# Substitutions in a minibinder against Cas2

The target is the bacterial CRISPR-associated endoribonuclease Cas2, and the binder is a 63-residue minibinder. However plausible they look, all structures and binding effects here are computed, not measured.

Target sequence: MDVLLTYDIADTSKSGAARLRRLSAVCERYGQRIQFSVFQFRFSPTRLARLISEVEDVIDHQQDSVILYRFPDNIEKFANHLGRPQQKGLGEPWMV

Starting design: MEKYERIAREAVRRLFSILNVPPSIEFKIPVNPVDESDRPNPILWVELELPDAIVEIEVWFRN

Modelled complex:
């Protein structure tokens, strides 16, 4: 199961900067960064549940937001299906 | 109701931007109610329906 996670941390204070650093470190332990606030993961359901728990522990639920995308297969199959009309290959951030 | 639809469309638009999906791609977003009893904040669950795939989206939005 492939997962994308993107976040928006309110980092206008020292507390926000610390949360951003911690969340980035959590995400890097589980997967790979593909953009500044976007990570890609390849998970079993157990590892996804652990990531979710760690993310919940780090973010400020009043100021921060998270979007998690779950794909039934892998992201490359999904992107190829959507991008087939272009036929130029995939975008640079995740090209092999 | 209108708030949730706006949030769902923004989440899809962000996904399409991340994946370089053409903006003309047709998709369906059924509006589902949000309820989260075991989490600190509400979660909007979104099912992005495409011709041959469904992407499940969880939006953890600010109060």
């Amino acid at each position: 199961m492939d997962v994308l996670l993107t976040y928006d941390i309110a980092d206008t204070s020292k507390s926000g900067a610390a949360r951003l650093r911690r969340l980035s470190a959590v995400c890097e332990r589980y997967g790979q960064r593909i953009q500044f606030s976007v990570f890609q993961f390849r998970f079993s359901p157990t590892r996804l549940a652990r990531l979710i728990s760690e993310v919940e522990d780090v973010i400020d639920h009043q100021q921060d937001s998270v979007i998690l995308y779950r794909f039934p297969d892998n992201i490359e199959k999904f992107a190829n299906h959507l991008g087939r009309p272009q036929q130029k290959g995939l975008g640079e951030p995740w090209m092999v | 109701m209108e708030k949730y639809e706006r949030i769902a469309r923004e989440a899809v638009r962000r996904l399409f931007s991340i994946l370089n999906v053409p903006p003309s791609i047709e998709f369906k977003i059924p509006v589902n109610p949000v309820d989260e009893s075991d989490r600190p904040n509400p979660i909007l669950w979104v099912e992005l329906e495409l011709p041959d795939a469904i992407v499940e989206i969880e939006v953890w939005f600010r109060n």

The binder's third strand pairs with a target strand through backbone hydrogen bonds to target Val66, Leu68 and Arg70. From this strand, binder Trp60 reaches a largely hydrophobic site around target Ile52 and Ile59. The binder's first helix lies across target Ile67, Tyr69 and Phe71, while binder Leu19, Val21 and Leu50 meet the helical patch containing target Phe78 and Leu82.

Each variant is compared with the parent, the best design so far. Residues belong to the binder unless marked as the target's.

## 1. L15E, I54V and R62K

With L15E, I54V and R62K together, predicted affinity falls sharply. The variant cannot be placed reliably, so its contacts are unknown. In the parent, helical Leu15 rests against target Tyr69 and Phe71, strand residue Ile54 grazes target Pro72, and loop residue Arg62 forms a salt bridge with target Asp8. Burying a charge against the aromatic rings is a plausible cause, but no substitution is isolated.

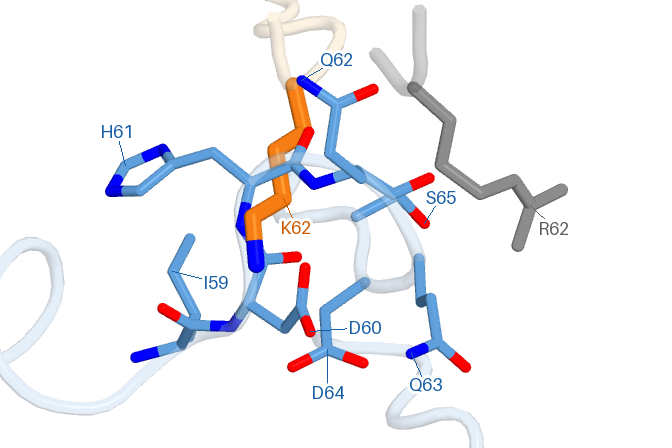
R62K near target Gln63 and Asp64, with the variant overlaid on the parent's pose (old side chain gray, new orange, target residues blue). Each close-up shows one of several predicted models, with close polar atoms joined by dashes; the text goes by what most predictions agree on, which may be fewer bonds.

## 2. L19F and E58L

Combining L19F and E58L leaves predicted affinity about level, and the parent stays. In the helix, Phe19 keeps target Phe71 and trades target Phe78 for target Leu4, Ile75, Ala79 and Leu82. In the third strand, Leu58 retains the backbone pairing but loses the salt bridge to target Arg70. The effects may cancel, or both may be small.

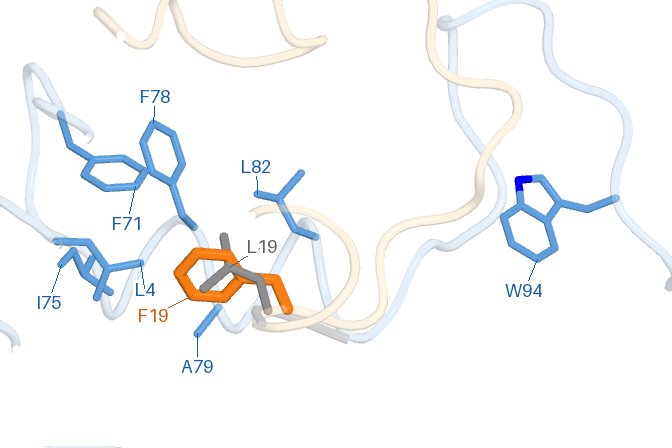
L19F among target Leu4, Phe71, Ile75, Phe78, Ala79 and Leu82.

## 3. D52Y

D52Y is computed to be neutral and is not kept. This loop position touches target His81 as either aspartate or tyrosine, so the ring finds no new partner. Elsewhere, Phe16 gains target Leu82 while Leu19 loses target Phe71.

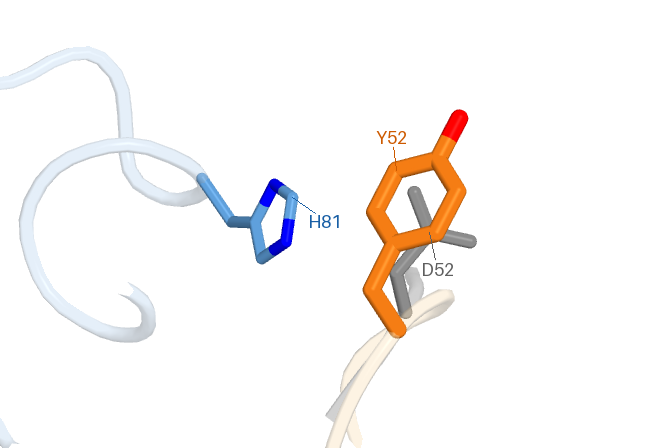
D52Y beside target His81.

## 4. L50W

L50W is predicted to weaken binding. Leu50, in the second strand, sits against target Phe78 and Leu82, whereas tryptophan meets target His81 and Leu82. The binder shifts, and its losses include the salt bridge from Arg39 to target Glu56. The indole seems too bulky for the original seating.

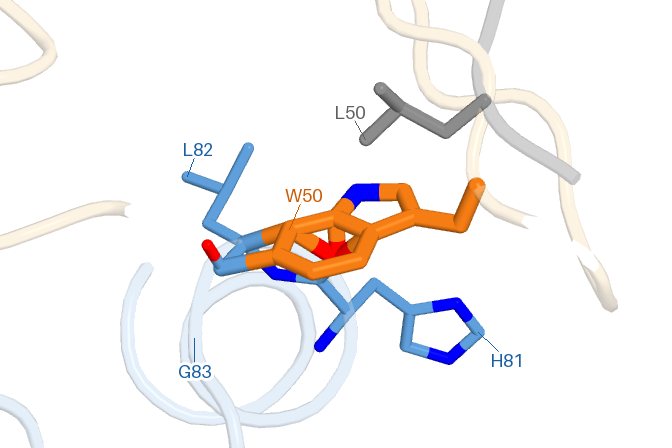
L50W near target His81 and Leu82, with the parent overlaid on the new pose.

## 5. E58D

E58D makes little difference to the prediction, so the parent stands. The shorter acid preserves both the backbone bond to target Leu68 and the salt bridge to target Arg70, which may explain the tolerance.

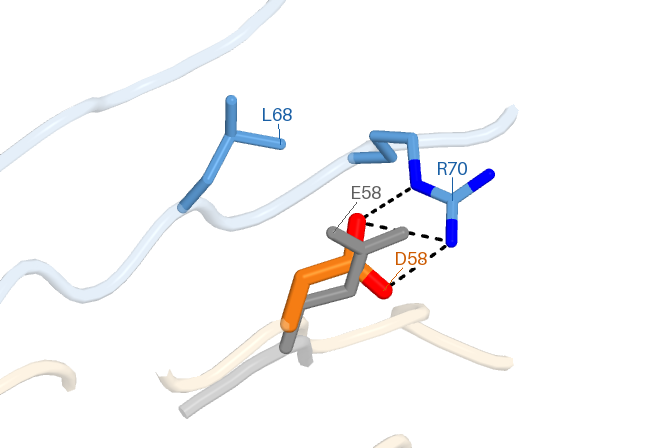
E58D beside target Leu68 and Arg70.

## 6. V21I and E58L

The pair V21I and E58L comes out ahead in the prediction and becomes the parent. In the loop after the helix, the larger Ile21 reaches target Phe78 as well as target Leu82. Leu58 exchanges its salt bridge for nonpolar contact with target Leu68, and Leu19 picks up target Leu4 and Ile75. Better hydrophobic coverage is a likely reason, though neither substitution is tested alone.

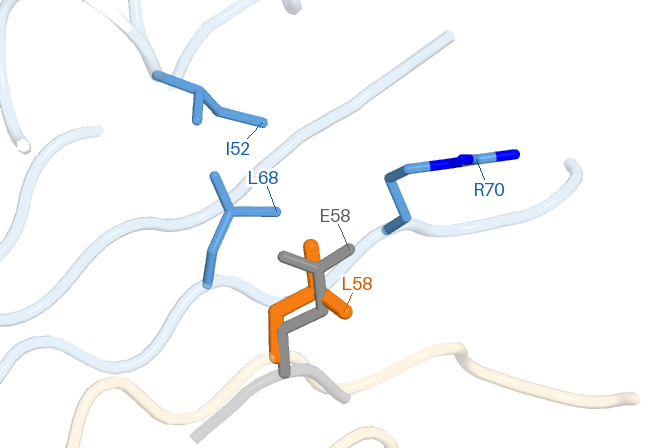
E58L near target Ile52, Leu68 and Arg70.

## 7. P30E, P51E and V59I

P30E, P51E and V59I are jointly predicted to strengthen binding, and all are carried forward. Position 30, in the first strand, has no lasting target contact before or after. Loop residue Glu51 touches target Leu82, which proline did not, and Ile59 presents a larger branched side chain to the same partner, target Ile67. The credit cannot be divided among them.

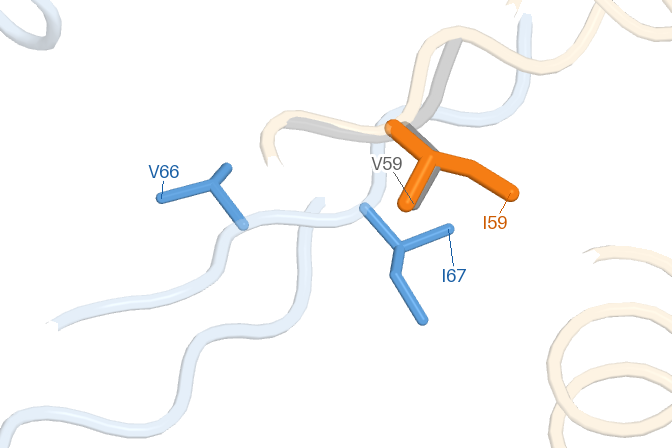
V59I beside target Val66 and Ile67.

## 8. E51A

After E51A, predicted affinity holds steady, and Glu51 stays. Alanine maintains the contact with target Leu82 and adds target His81. This suggests that the previous gain does not depend on a carboxylate here.

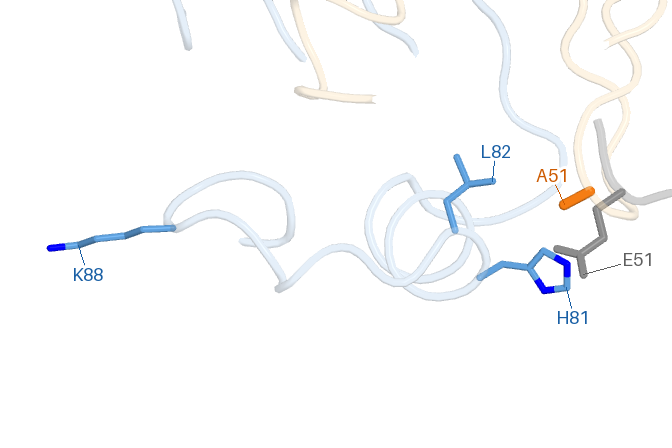
E51A near target His81 and Leu82.

## 9. L15W

L15W is computed to be strongly unfavorable. No dependable binding arrangement emerges to compare with leucine's fit against target Tyr69 and Phe71. Tryptophan is also hydrophobic, so size or shape is the likely problem. This sensitivity adds to the suspicion that L15E harms the first variant.

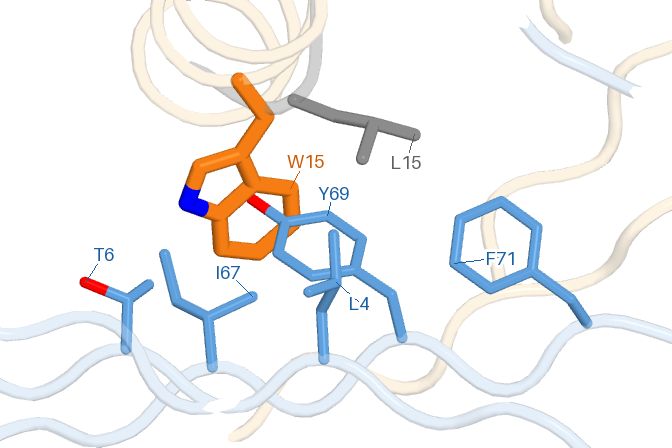
L15W near target Ile67, Tyr69 and Phe71, with the variant overlaid on the parent's pose.

## 10. L50T

With L50T, predicted affinity rises, giving a new parent. Threonine keeps leucine's partners, target Phe78 and Leu82. Nearby Asp52 gains a hydrogen bond to target His81, and Asn63 gains one to target Gln62. Set against L50W, this suggests that a compact residue suited to a strand lets the neighboring loop settle against the target.

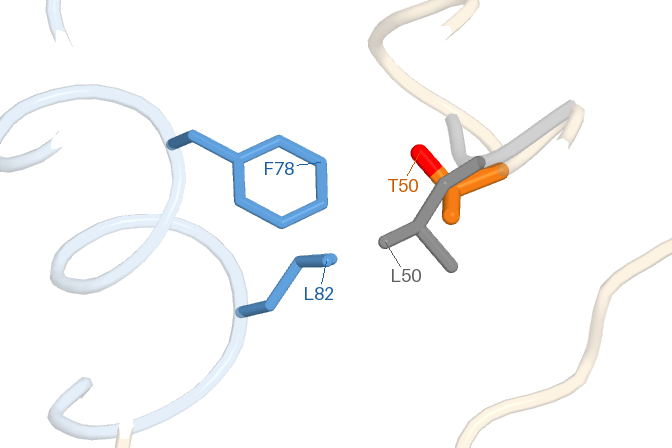
L50T against target Phe78 and Leu82.

## 11. W60K

W60K comes out behind in the prediction. Lysine keeps the backbone pairing with target Val66 and forms a salt bridge with target Glu56, to which tryptophan donates a hydrogen bond. However, it gives up the packing against target Ile52, Ile59 and Val66. The charge pair apparently cannot repay the loss of buried hydrophobic surface.

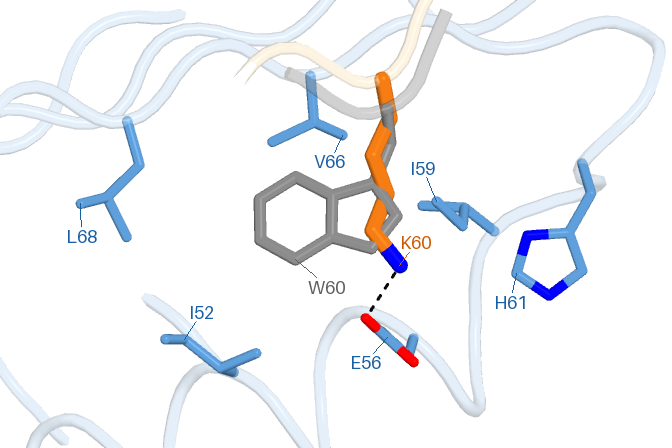
W60K among target Ile52, Glu56, Ile59 and Val66.

## 12. D52A

D52A is computed to be favorable and joins the parent. Alanine loses the hydrogen bond to target His81 but nestles against target Phe78, His81 and Leu82. Ile21 also gains target Ala79, and Ala53 gains target Pro72. Since tyrosine removes the charge without benefit in an earlier parent, small size probably matters, allowing a closer approach to the hydrophobic patch.

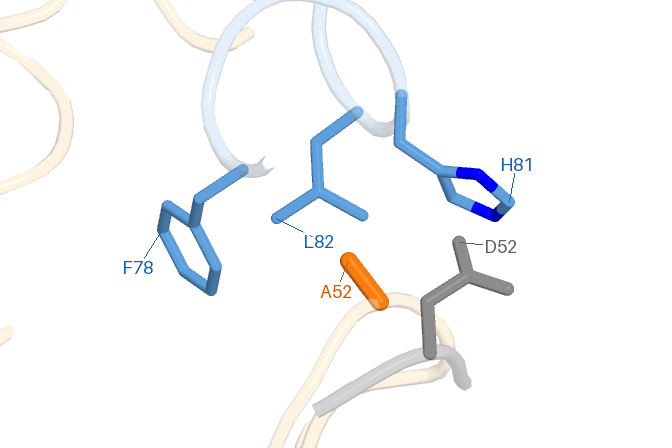
D52A against target Phe78, His81 and Leu82.

## 13. A11D

A11D is predicted to weaken binding greatly. This helix position still touches target Ile67 and keeps its backbone hydrogen bond to target Tyr69, but the binder moves, and Thr50 and Ala52 both lose target Phe78. A larger, charged group probably fits poorly between the helix and the target's sheet, disturbing distant contacts too.

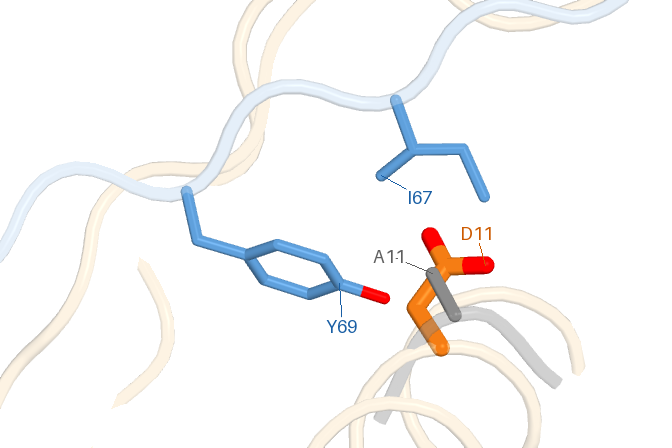
A11D beside target Ile67 and Tyr69.

## 14. R62P

R62P ties with the parent in the prediction and is set aside. Proline loses the salt bridge to target Asp8 and the hydrogen bond to the backbone of target Gln63, while lying along target Gln63, Asp64 and Ser65. These polar links near the binder's end appear dispensable, making R62K a less likely culprit in the first variant.

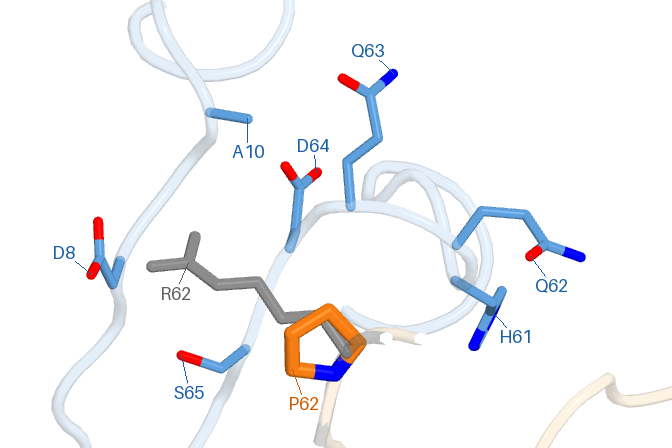
R62P near target Asp8, Gln63, Asp64 and Ser65.

## 15. A11R

With A11R, predicted affinity falls. Arginine retains alanine's contacts with target Ile67 and Tyr69, but Ile59 loses its hold on target Ile67. Both charges are now disfavored here, the acid more so, which points to a site suited to a small, uncharged residue.

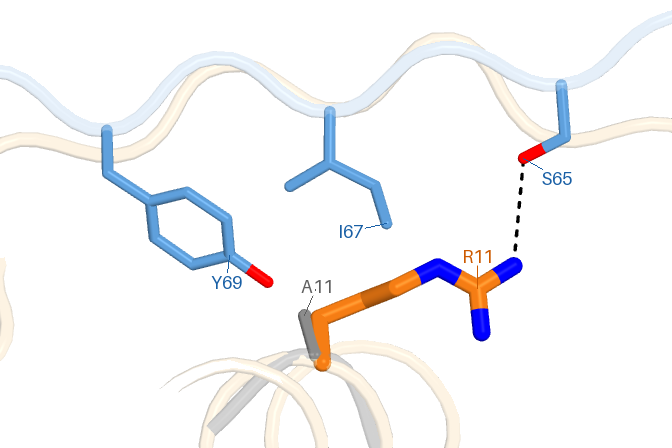
A11R near target Ser65, Ile67 and Tyr69.

## 16. E2S

E2S comes out ahead in the prediction and is carried forward. Neither residue at this N-terminal position makes persistent contact with the target. A hydrogen bond appears between Arg14 and target Thr6, but the contacts do not explain how the substitution brings this about.

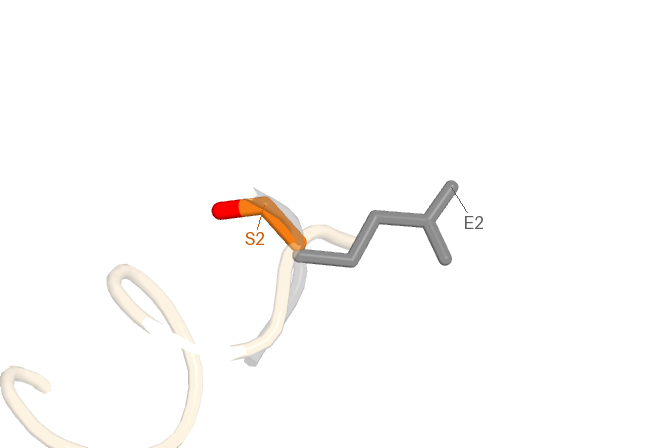
E2S, with no target residue close enough to be drawn.

## 17. E56W

For E56W, predicted affinity is essentially unchanged, and Glu56 remains. Tryptophan preserves the strand's backbone bond to target Arg70 and replaces the salt bridge with packing against that same arginine. The two kinds of side-chain contact may be of similar worth.

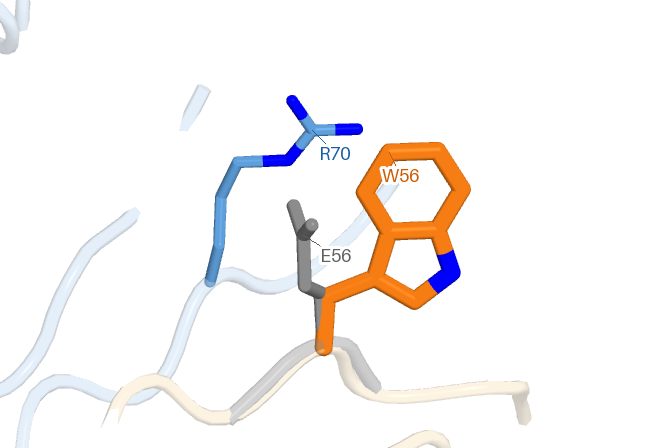
E56W beside target Arg70.

## 18. E51D

E51D is computed to be roughly neutral and is not adopted. In this parent, Glu51 leans against target His81; aspartate does too, and adds a hydrogen bond to it. As with E51A, the loop position seems tolerant.

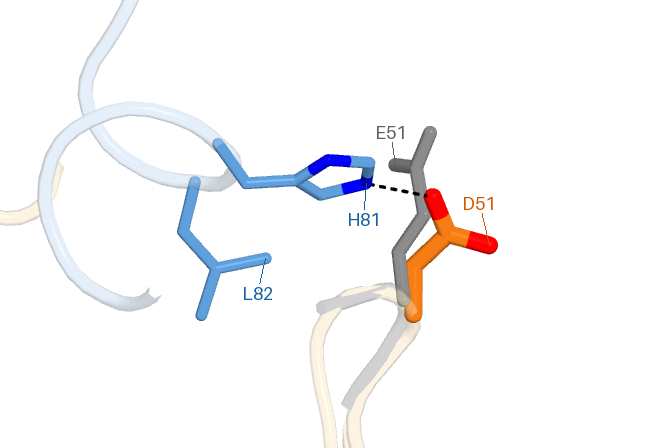
E51D near target His81 and Leu82.

## The resulting design and what Cas2 wants

The best design is variant 16, which carries E2S, V21I, P30E, L50T, P51E, D52A, E58L and V59I. It comes out far ahead of the start in the prediction, and its interface is modelled with confidence.

Final design: MSKYERIAREAVRRLFSILNIPPSIEFKIEVNPVDESDRPNPILWVELETEAAIVEILIWFRN

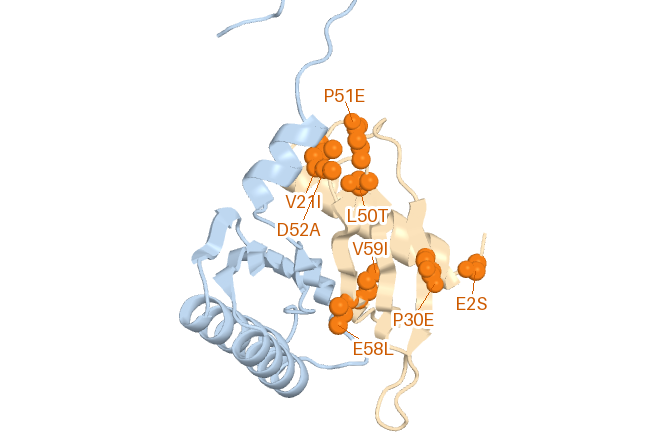
The whole final complex, with the target pale blue, the binder pale orange and side chains that differ from the start as orange spheres.

The predictions favor a binder strand paired with the backbone of target Val66, Leu68 and Arg70, supported by hydrophobic packing. They prefer a large aromatic at position 60 to lysine, apparently to cover target Ile52, Ile59 and Val66. Where the helix crosses target Ile67, Tyr69 and Phe71, they favor a small, uncharged Ala11 and a medium-sized aliphatic Leu15.

Around target Phe78 and Leu82, the favored arrangement combines hydrophobic residues at positions 19 and 21 with compact ones at 50 and 52, here threonine and alanine. Positions 51, 56, 58 and 62 are more permissive, and the salt bridges at the last three appear optional.

The changes to avoid, according to the predictions, are charged side chains at position 11, bulky rings at 15 or 50, probably an acid at 15, and trading the packing of Trp60 for a charge pair.